The target is a DUF6948 domain-containing protein from Sphingomonadales.

Target sequence: MNDTNTTAAGKPVIVRTYSAGVHFGYLLERDGKEVRLASSRRLWRWYGAWTLSEIATSGLDTSKSKVAAPVEITLTEAIEIIDCTPEAVQSIEAAQWAA

Starting nanobody, numbered sequentially along the chain: QLQLQESGPGLVKPSETLSLTCTVSGGSVSSGYYFWSWIRQPPGKGLEWIGHIIASGWTLYNPSLENRVTISVDTSKNQFSLKLSSVTAADTAVYYCARRNIYTYDRLAFDYRGQGTLVTVSS

Predicted structure:
Amino acid sequence: MNDTNTTAAGKPVIVRTYSAGVHFGYLLERDGKEVRLASSRRLWRWYGAWTLSEIATSGLDTSKSKVAAPVEITLTEAIEIIDCTPEAVQSIEAAQWAA
Amino acid sequence: QLQLQESGPGLVKPSETLSLTCTVSGGSVSSGYYFWSWIRQPPGKGLEWIGHIIASGWTLYNPSLENRVTISVDTSKNQFSLKLSSVTAADTAVYYCARRNIYTYDRLAFDYRGQGTLVTVSS
Repeated sequence: MNDTNTTAAGKPVIVRTYSAGVHFGYLLERDGKEVRLASSRRLWRWYGAWTLSEIATSGLDTSKSKVAAPVEITLTEAIEIIDCTPEAVQSIEAAQWAA
Repeated sequence: QLQLQESGPGLVKPSETLSLTCTVSGGSVSSGYYFWSWIRQPPGKGLEWIGHIIASGWTLYNPSLENRVTISVDTSKNQFSLKLSSVTAADTAVYYCARRNIYTYDRLAFDYRGQGTLVTVSS
């Protein structure tokens, strides 16, 4: 049996941290407050949504929002891990970081 | 060494459902580190991403096809499958199954791809 964190590996999430902002990525591992994400994109600013729950459900305005390029990251003080819908993932992944 | 092999009918009538299976050998569809993907290439056109599934069953589909696409995984047979309903001549293409590493962000950046199978939609 894979542990519950391994079984959940690969699902798309939004993670809010205490002081390191908000991140989208594919959940690889979770150990308490520590979260490792693949292809993680920091949400610097978002438009077209009021709350993180709305972003995770319906997405964001891809032309106005600022979503960073993907990185591998370990977040060390996660506050919440929010599952994303397919619609939200389509939206977030379509957003580009304008230089 | 990982291999992917598409199987299914090469001819499908309009309005019916195209059904393909990808058999995985040398690896496991149960791995949580991969997107198990379907792509296609219509005659004279570029590759089109259809969608993917991860081991937990979570799926993502191309928005232009999502009303007609179902991708599923069968871990007991080490397979994943594509069903595309209500097909038309526009769905004639070479269909490929492919694996994408979860660490990549390009939906067409596969590390392994099958040989492809031509599916013709014809009366």

All structures and binding effects here are computed predictions, which only experiments could confirm.

## Mutant 1: G32->L/Y103->M

The binder's G32, in CDR1, has no stable target contact. Its Y103, in CDR3, rests against target A38 and E72 and makes a backbone hydrogen bond to S39. Does G32->L/Y103->M raise predicted binding?

Result: It does, and this mutant becomes the incumbent, the design that subsequent mutations build on. The binder shifts, with L32 grazing target A9 and M103 lying against A38, S39, V71 and E72. Better nonpolar contact may explain the gain, but this comparison cannot credit either mutation alone.

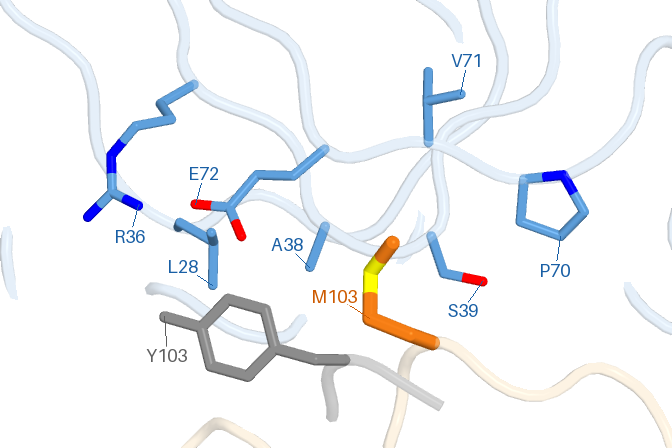
Y103->M, with the old side chain gray, the new one orange, and target residues including A38, S39, V71 and E72 blue. In every panel, a dashed line is a polar contact in that particular model; the text goes by what most predictions agree on, which may be fewer bonds.

## Mutant 2: I54->L

In the binder's CDR2, I54 touches target G10. Is I54->L expected to increase affinity for the target?

Result: Yes, an increase is expected, and L54 is kept. It now meets target Y26, while binder L60 loses contact with target V89. Leucine branches farther from the backbone than isoleucine, which probably helps it fit against the aromatic ring.

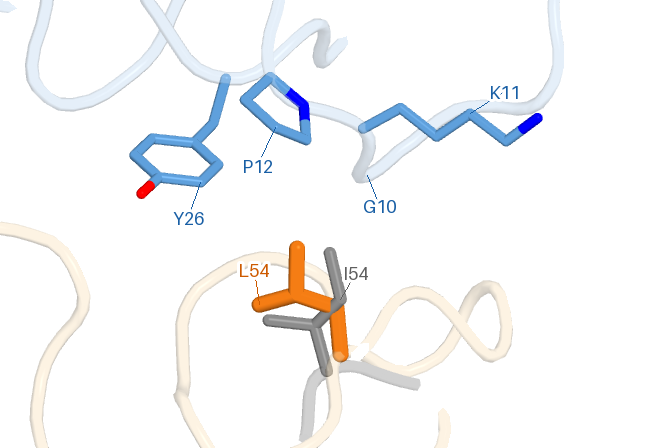
I54->L beside target G10, K11, P12 and Y26.

## Mutant 3: L60->R/Y105->R

Binder L60, in CDR2, leans on P86 and Q90 in a target helix, while Y105, in CDR3, contacts target R41 and P70. Is L60->R/Y105->R predicted to impair binding?

Result: Yes, predicted binding is severely impaired, and the incumbent stays. The mutant cannot be placed reliably on the target. Arginine may suit the nonpolar proline surfaces poorly, and R105 could be repelled by target R41, but the two effects are not separated.

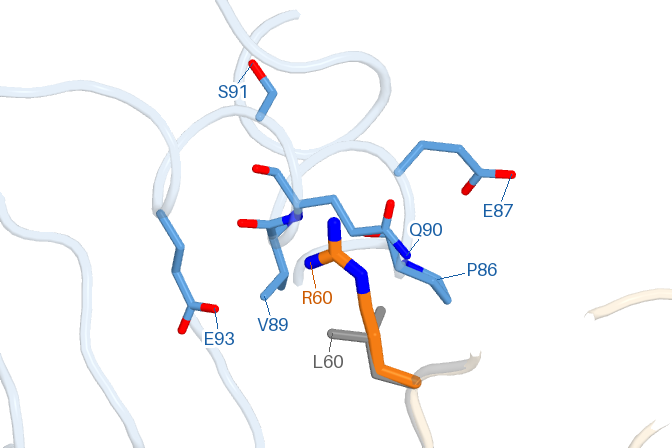
L60->R, overlaid on the incumbent's pose, near target P86, V89, Q90 and E93.

## Mutant 4: R107->T

The binder's R107, in CDR3, forms a salt bridge with E93 on the target helix. What consequence does R107->T have for modelled binding?

Result: Modelled binding becomes much weaker, with no dependable bound arrangement, so R107 stays. Threonine is short and uncharged and cannot replace the salt bridge, which suggests that this charge pair anchors the binder.

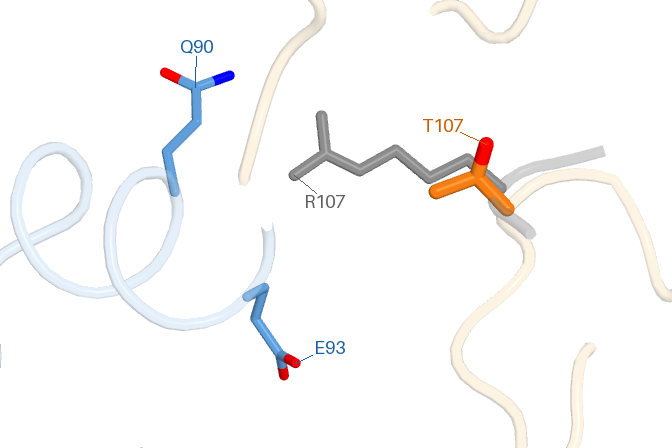
R107->T with target Q90 and E93.

## Mutant 5: A55->Y/W58->Y

In the binder's CDR2, A55 makes no lasting target contact, while W58 nestles against target K11, P12, P86 and V89. Say whether A55->Y/W58->Y raises predicted binding.

Result: It doesn't; it lowers it sharply, and the incumbent stands. No trustworthy complex emerges. Tyrosine may be too small to cover the tryptophan's patch, the added bulk at 55 may interfere, or both.

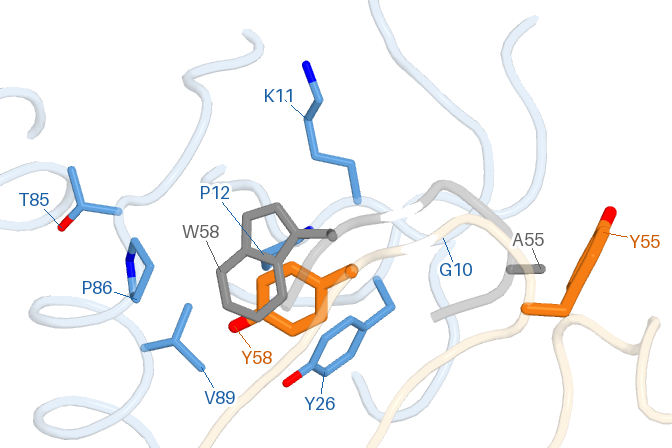
A55->Y/W58->Y among target residues including K11, P12, P86 and V89.

## Mutant 6: M103->R/Y105->H

In the incumbent, M103 lies against target S39, P70 and V71, and Y105 against target R41 and P70. Is M103->R/Y105->H expected to increase affinity?

Result: No; essentially no change is expected, and neither mutation is kept. R103 touches target E72, H105 meets target P70 and W97, and binder I102 loses target A38. The new contacts may roughly offset those given up.

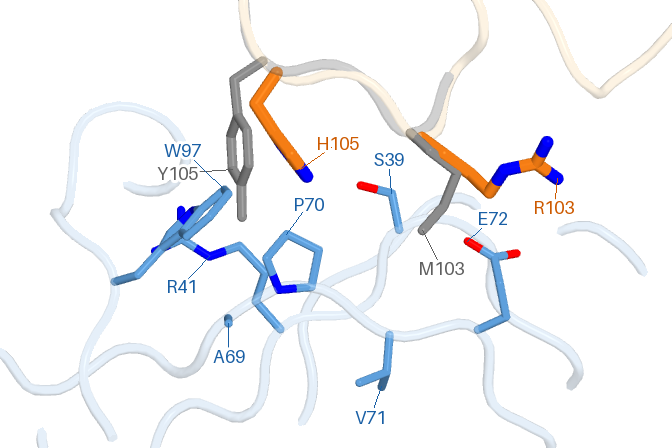
M103->R/Y105->H with target S39, R41, P70, V71, E72 and W97.

## Mutant 7: Y105->L

The binder's Y105 sits against R41 on a target strand and P70 in a target loop. Does Y105->L impair computed binding?

Result: No, it improves computed binding, and L105 joins the incumbent. Leucine touches the same target residues, while the binder's framework P63 loses target Q90. The contacts alone do not explain the gain; perhaps a compact aliphatic group fits here more comfortably than a ring.

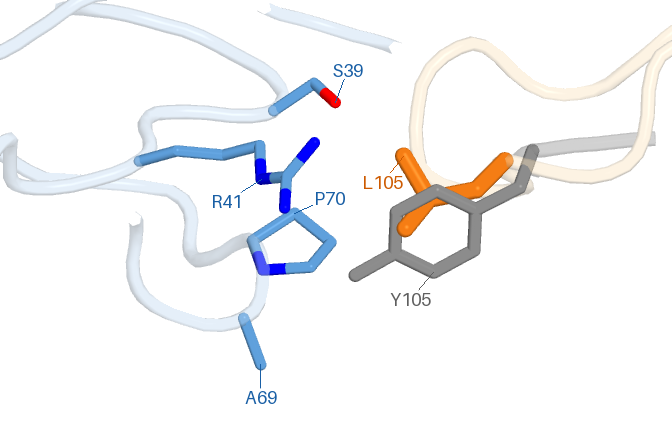
Y105->L next to target S39, R41, A69 and P70.

## Mutant 8: I102->E

Binder I102, in CDR3, presses against target Y26 and A38 and makes a backbone hydrogen bond to S39. What consequence does I102->E have for predicted binding?

Result: Predicted binding becomes far weaker, and I102 is retained. The mutant's position on the target is uncertain. A likely cause is the cost of stripping water from a charged carboxylate to set it against a largely nonpolar patch.

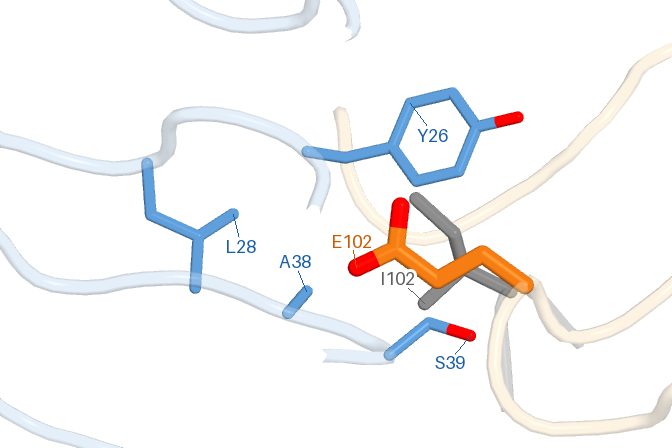
I102->E, superimposed on the incumbent's pose, with target Y26, L28, A38 and S39.

## Mutant 9: L32->G

In the incumbent's CDR1, L32 now contacts target A9 and L28. Say whether L32->G, which restores the starting residue, raises modelled binding.

Result: It doesn't; it lowers it, so L32 stays. Glycine holds no consistent contact, and although binder L54 picks up target G10, that does not compensate. This comparison isolates a benefit of leucine at 32, probably from covering the hydrophobic side chains of target A9 and L28.

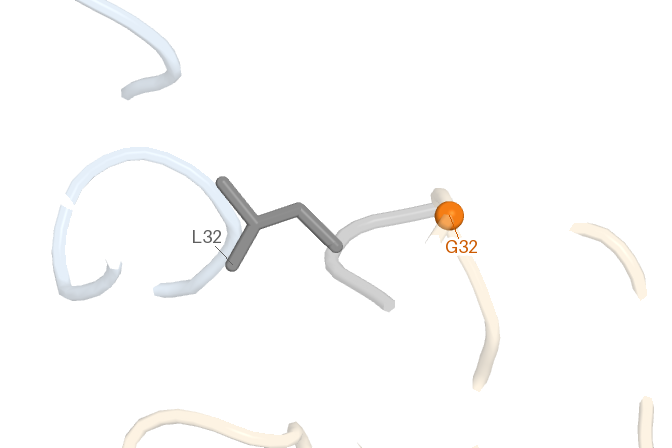
L32->G, with the incumbent laid onto the mutant's pose and no target residue near enough to draw.

## Mutant 10: Y61->V

Binder Y61, in CDR2, makes a backbone hydrogen bond to target Q90. Is Y61->V expected to increase affinity?

Result: No; about the same affinity is expected, and the incumbent keeps Y61. Valine preserves the hydrogen bond, and binder P63 regains contact with target Q90. The swap is presumably tolerated because this position acts through its main chain.

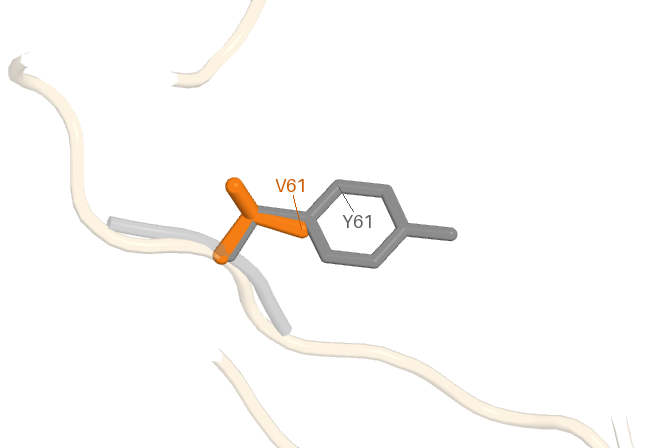
Y61->V, with no target residue close enough to be shown.

## Mutant 11: W58->F

The binder's W58 spans K11 and P12 on a target strand and P86 and V89 on the helix. Does W58->F impair predicted binding?

Result: Yes, predicted binding is greatly impaired, and W58 stays. The binder shifts, F58 lands on target Y26 and S39, and binder M103 loses target P70. An aromatic ring alone seems insufficient: bridging strand and helix probably takes the larger indole of tryptophan.

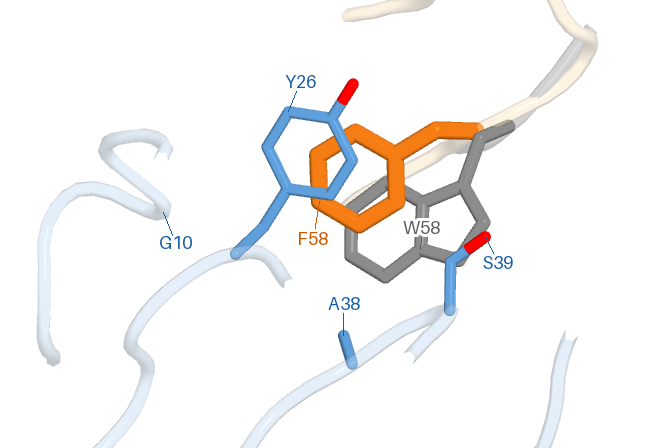
W58->F, with the incumbent overlaid on the mutant's pose, near target G10, Y26, A38 and S39.

## Mutant 12: M103->R/L105->F

In the binder's CDR3, M103 touches target S39, P70 and V71, and L105 touches target R41 and P70. What consequence does M103->R/L105->F have for computed binding?

Result: Computed binding becomes much weaker, and both mutations are dropped. R103 gains a salt bridge to target E72 and a backbone hydrogen bond to S39, but sits near the target's positively charged R36. F105 retains only target P70. Elsewhere, binder W58 gains a hydrogen bond to the backbone of target C84, while binder S56 and I102 lose their packing against target G10 and A38, respectively.

Repulsion and lost packing may outweigh the new bonds. Since R103 is tolerated alongside H105 in mutant 6, the arginine cannot be assigned all the blame.

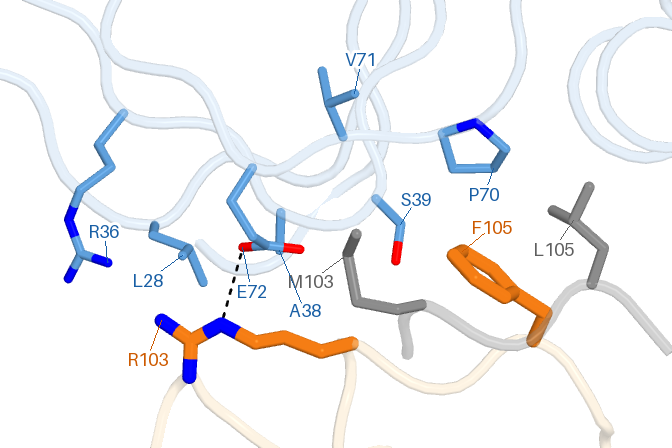
M103->R/L105->F with target residues including R36, S39, P70 and E72.

## Mutant 13: L60->T

Binder L60 rests on the target helix at P86 and Q90. Say whether L60->T raises predicted binding.

Result: It doesn't; it lowers it steeply, and L60 remains. T60 only brushes target V89 and Q90. Binder W58 and P63 gain contacts with target T85 and Q90, respectively, while binder L32 loses target L28. Threonine is probably too short and polar to cover the helix as leucine does.

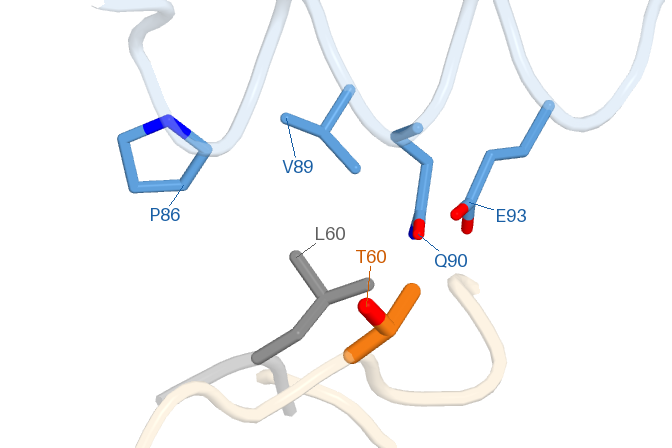
L60->T beside target P86, V89, Q90 and E93.

## Mutant 14: L32->V/Y33->D

In the binder's CDR1, L32 contacts target A9 and L28, while Y33 lies against target L28 and hydrogen-bonds to R36. Is L32->V/Y33->D expected to increase affinity?

Result: No; a large decrease is expected, and the incumbent holds. V32 reaches only target A9, and D33 finds no stable partner, even though its charge is opposite to that of target R36. Binder M103 trades target P70 for A38 and E72, and binder S56 loses its packing against target G10. Uncovering target L28 is a plausible cause, though each mutation's share is unknown.

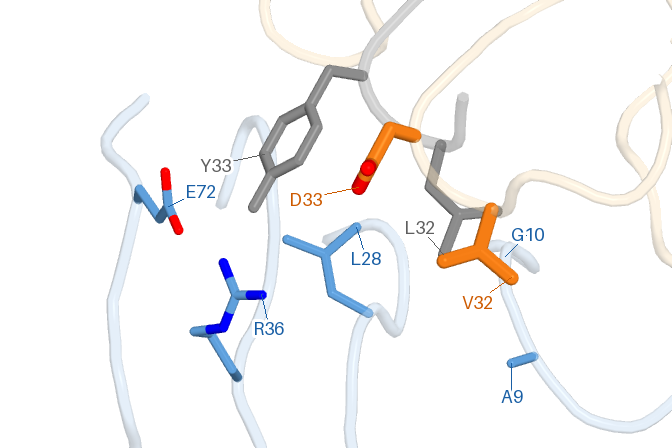
L32->V/Y33->D with target A9, G10, L28, R36 and E72.

## Mutant 15: S56->V/W58->Q

Binder S56, in CDR2, touches target G10 and hydrogen-bonds to its backbone, while W58 covers target K11, P12, P86 and V89. Does S56->V/W58->Q impair modelled binding?

Result: Yes, modelled binding is heavily impaired, and neither mutation is adopted. The binder docks differently: V56 meets target A94, and Q58 touches target Q96 and hydrogen-bonds to the backbones of A94 and A95. Losing the indole may be responsible, as with W58->F, but losing the serine hydroxyl could also matter.

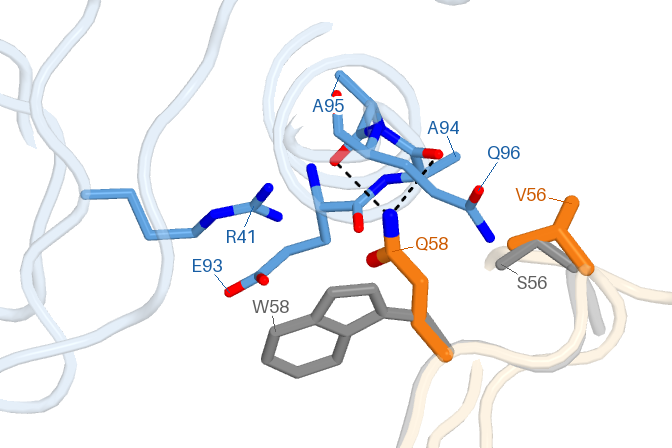
S56->V/W58->Q, with the incumbent laid onto the mutant's pose, near target A94, A95 and Q96.

## Mutant 16: M103->I

The binder's M103 lies along target S39, P70 and V71. What consequence does M103->I have for predicted binding?

Result: Predicted binding becomes weaker, so M103 stays. Isoleucine makes only glancing contact with target S39 and P70. Both side chains are hydrophobic, so the difference probably lies in the reach and flexibility of unbranched methionine.

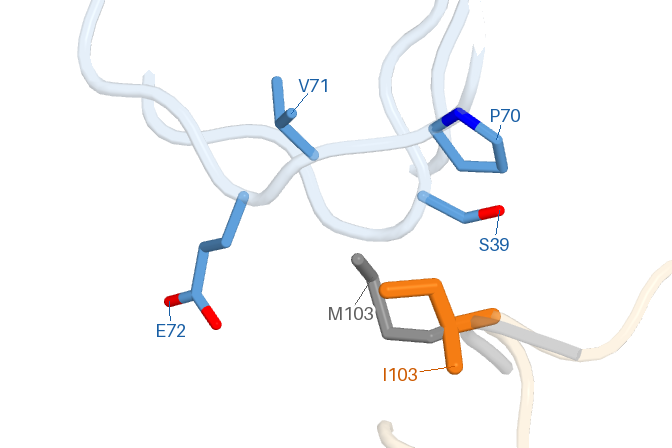
M103->I with target S39, P70, V71 and E72.

## What the predictions favor

The best design overall is mutant 7, which carries G32->L/I54->L/Y103->M/Y105->L and is predicted to bind far better than the start, with a confidently modelled interface.

Its sequence: QLQLQESGPGLVKPSETLSLTCTVSGGSVSSLYYFWSWIRQPPGKGLEWIGHILASGWTLYNPSLENRVTISVDTSKNQFSLKLSSVTAADTAVYYCARRNIMTLDRLAFDYRGQGTLVTVSS

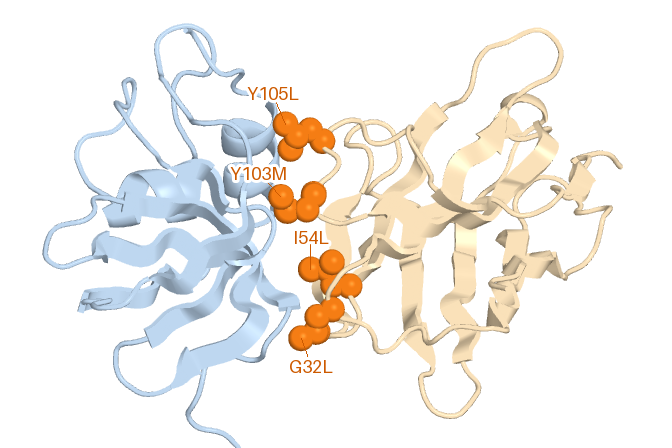
The whole final complex, with the target pale blue, the binder pale orange, and side chains that differ from the start as orange spheres.

The predictions favor broad hydrophobic coverage from all three CDRs. In CDR2, that means tryptophan at 58 across target K11, P12, P86 and V89, leucine at 60 on the helix, and leucine at 54 against target Y26. In CDR1, leucine at 32 covers target A9 and L28, with binder Y33 probably helping at L28 and R36.

In CDR3, they favor nonpolar isoleucine at 102 against target Y26 and A38, flexible methionine at 103 along target S39, P70 and V71, and leucine at 105 against target R41 and P70. Arginine at 107 supplies the charge that pairs with target E93. Binder position 61, which bonds through its backbone, accepts either tyrosine or valine.

The predictions disfavor shrinking binder residues 32, 58 or 60, placing a negative charge at 102, and removing the salt bridge at 107. Arginines at 60 and 105 and aspartate at 33 also look risky, though they appear only in double mutants. Even conservative swaps such as W58->F and M103->I cost predicted binding, so this target appears to select for side-chain shape as well as hydrophobicity.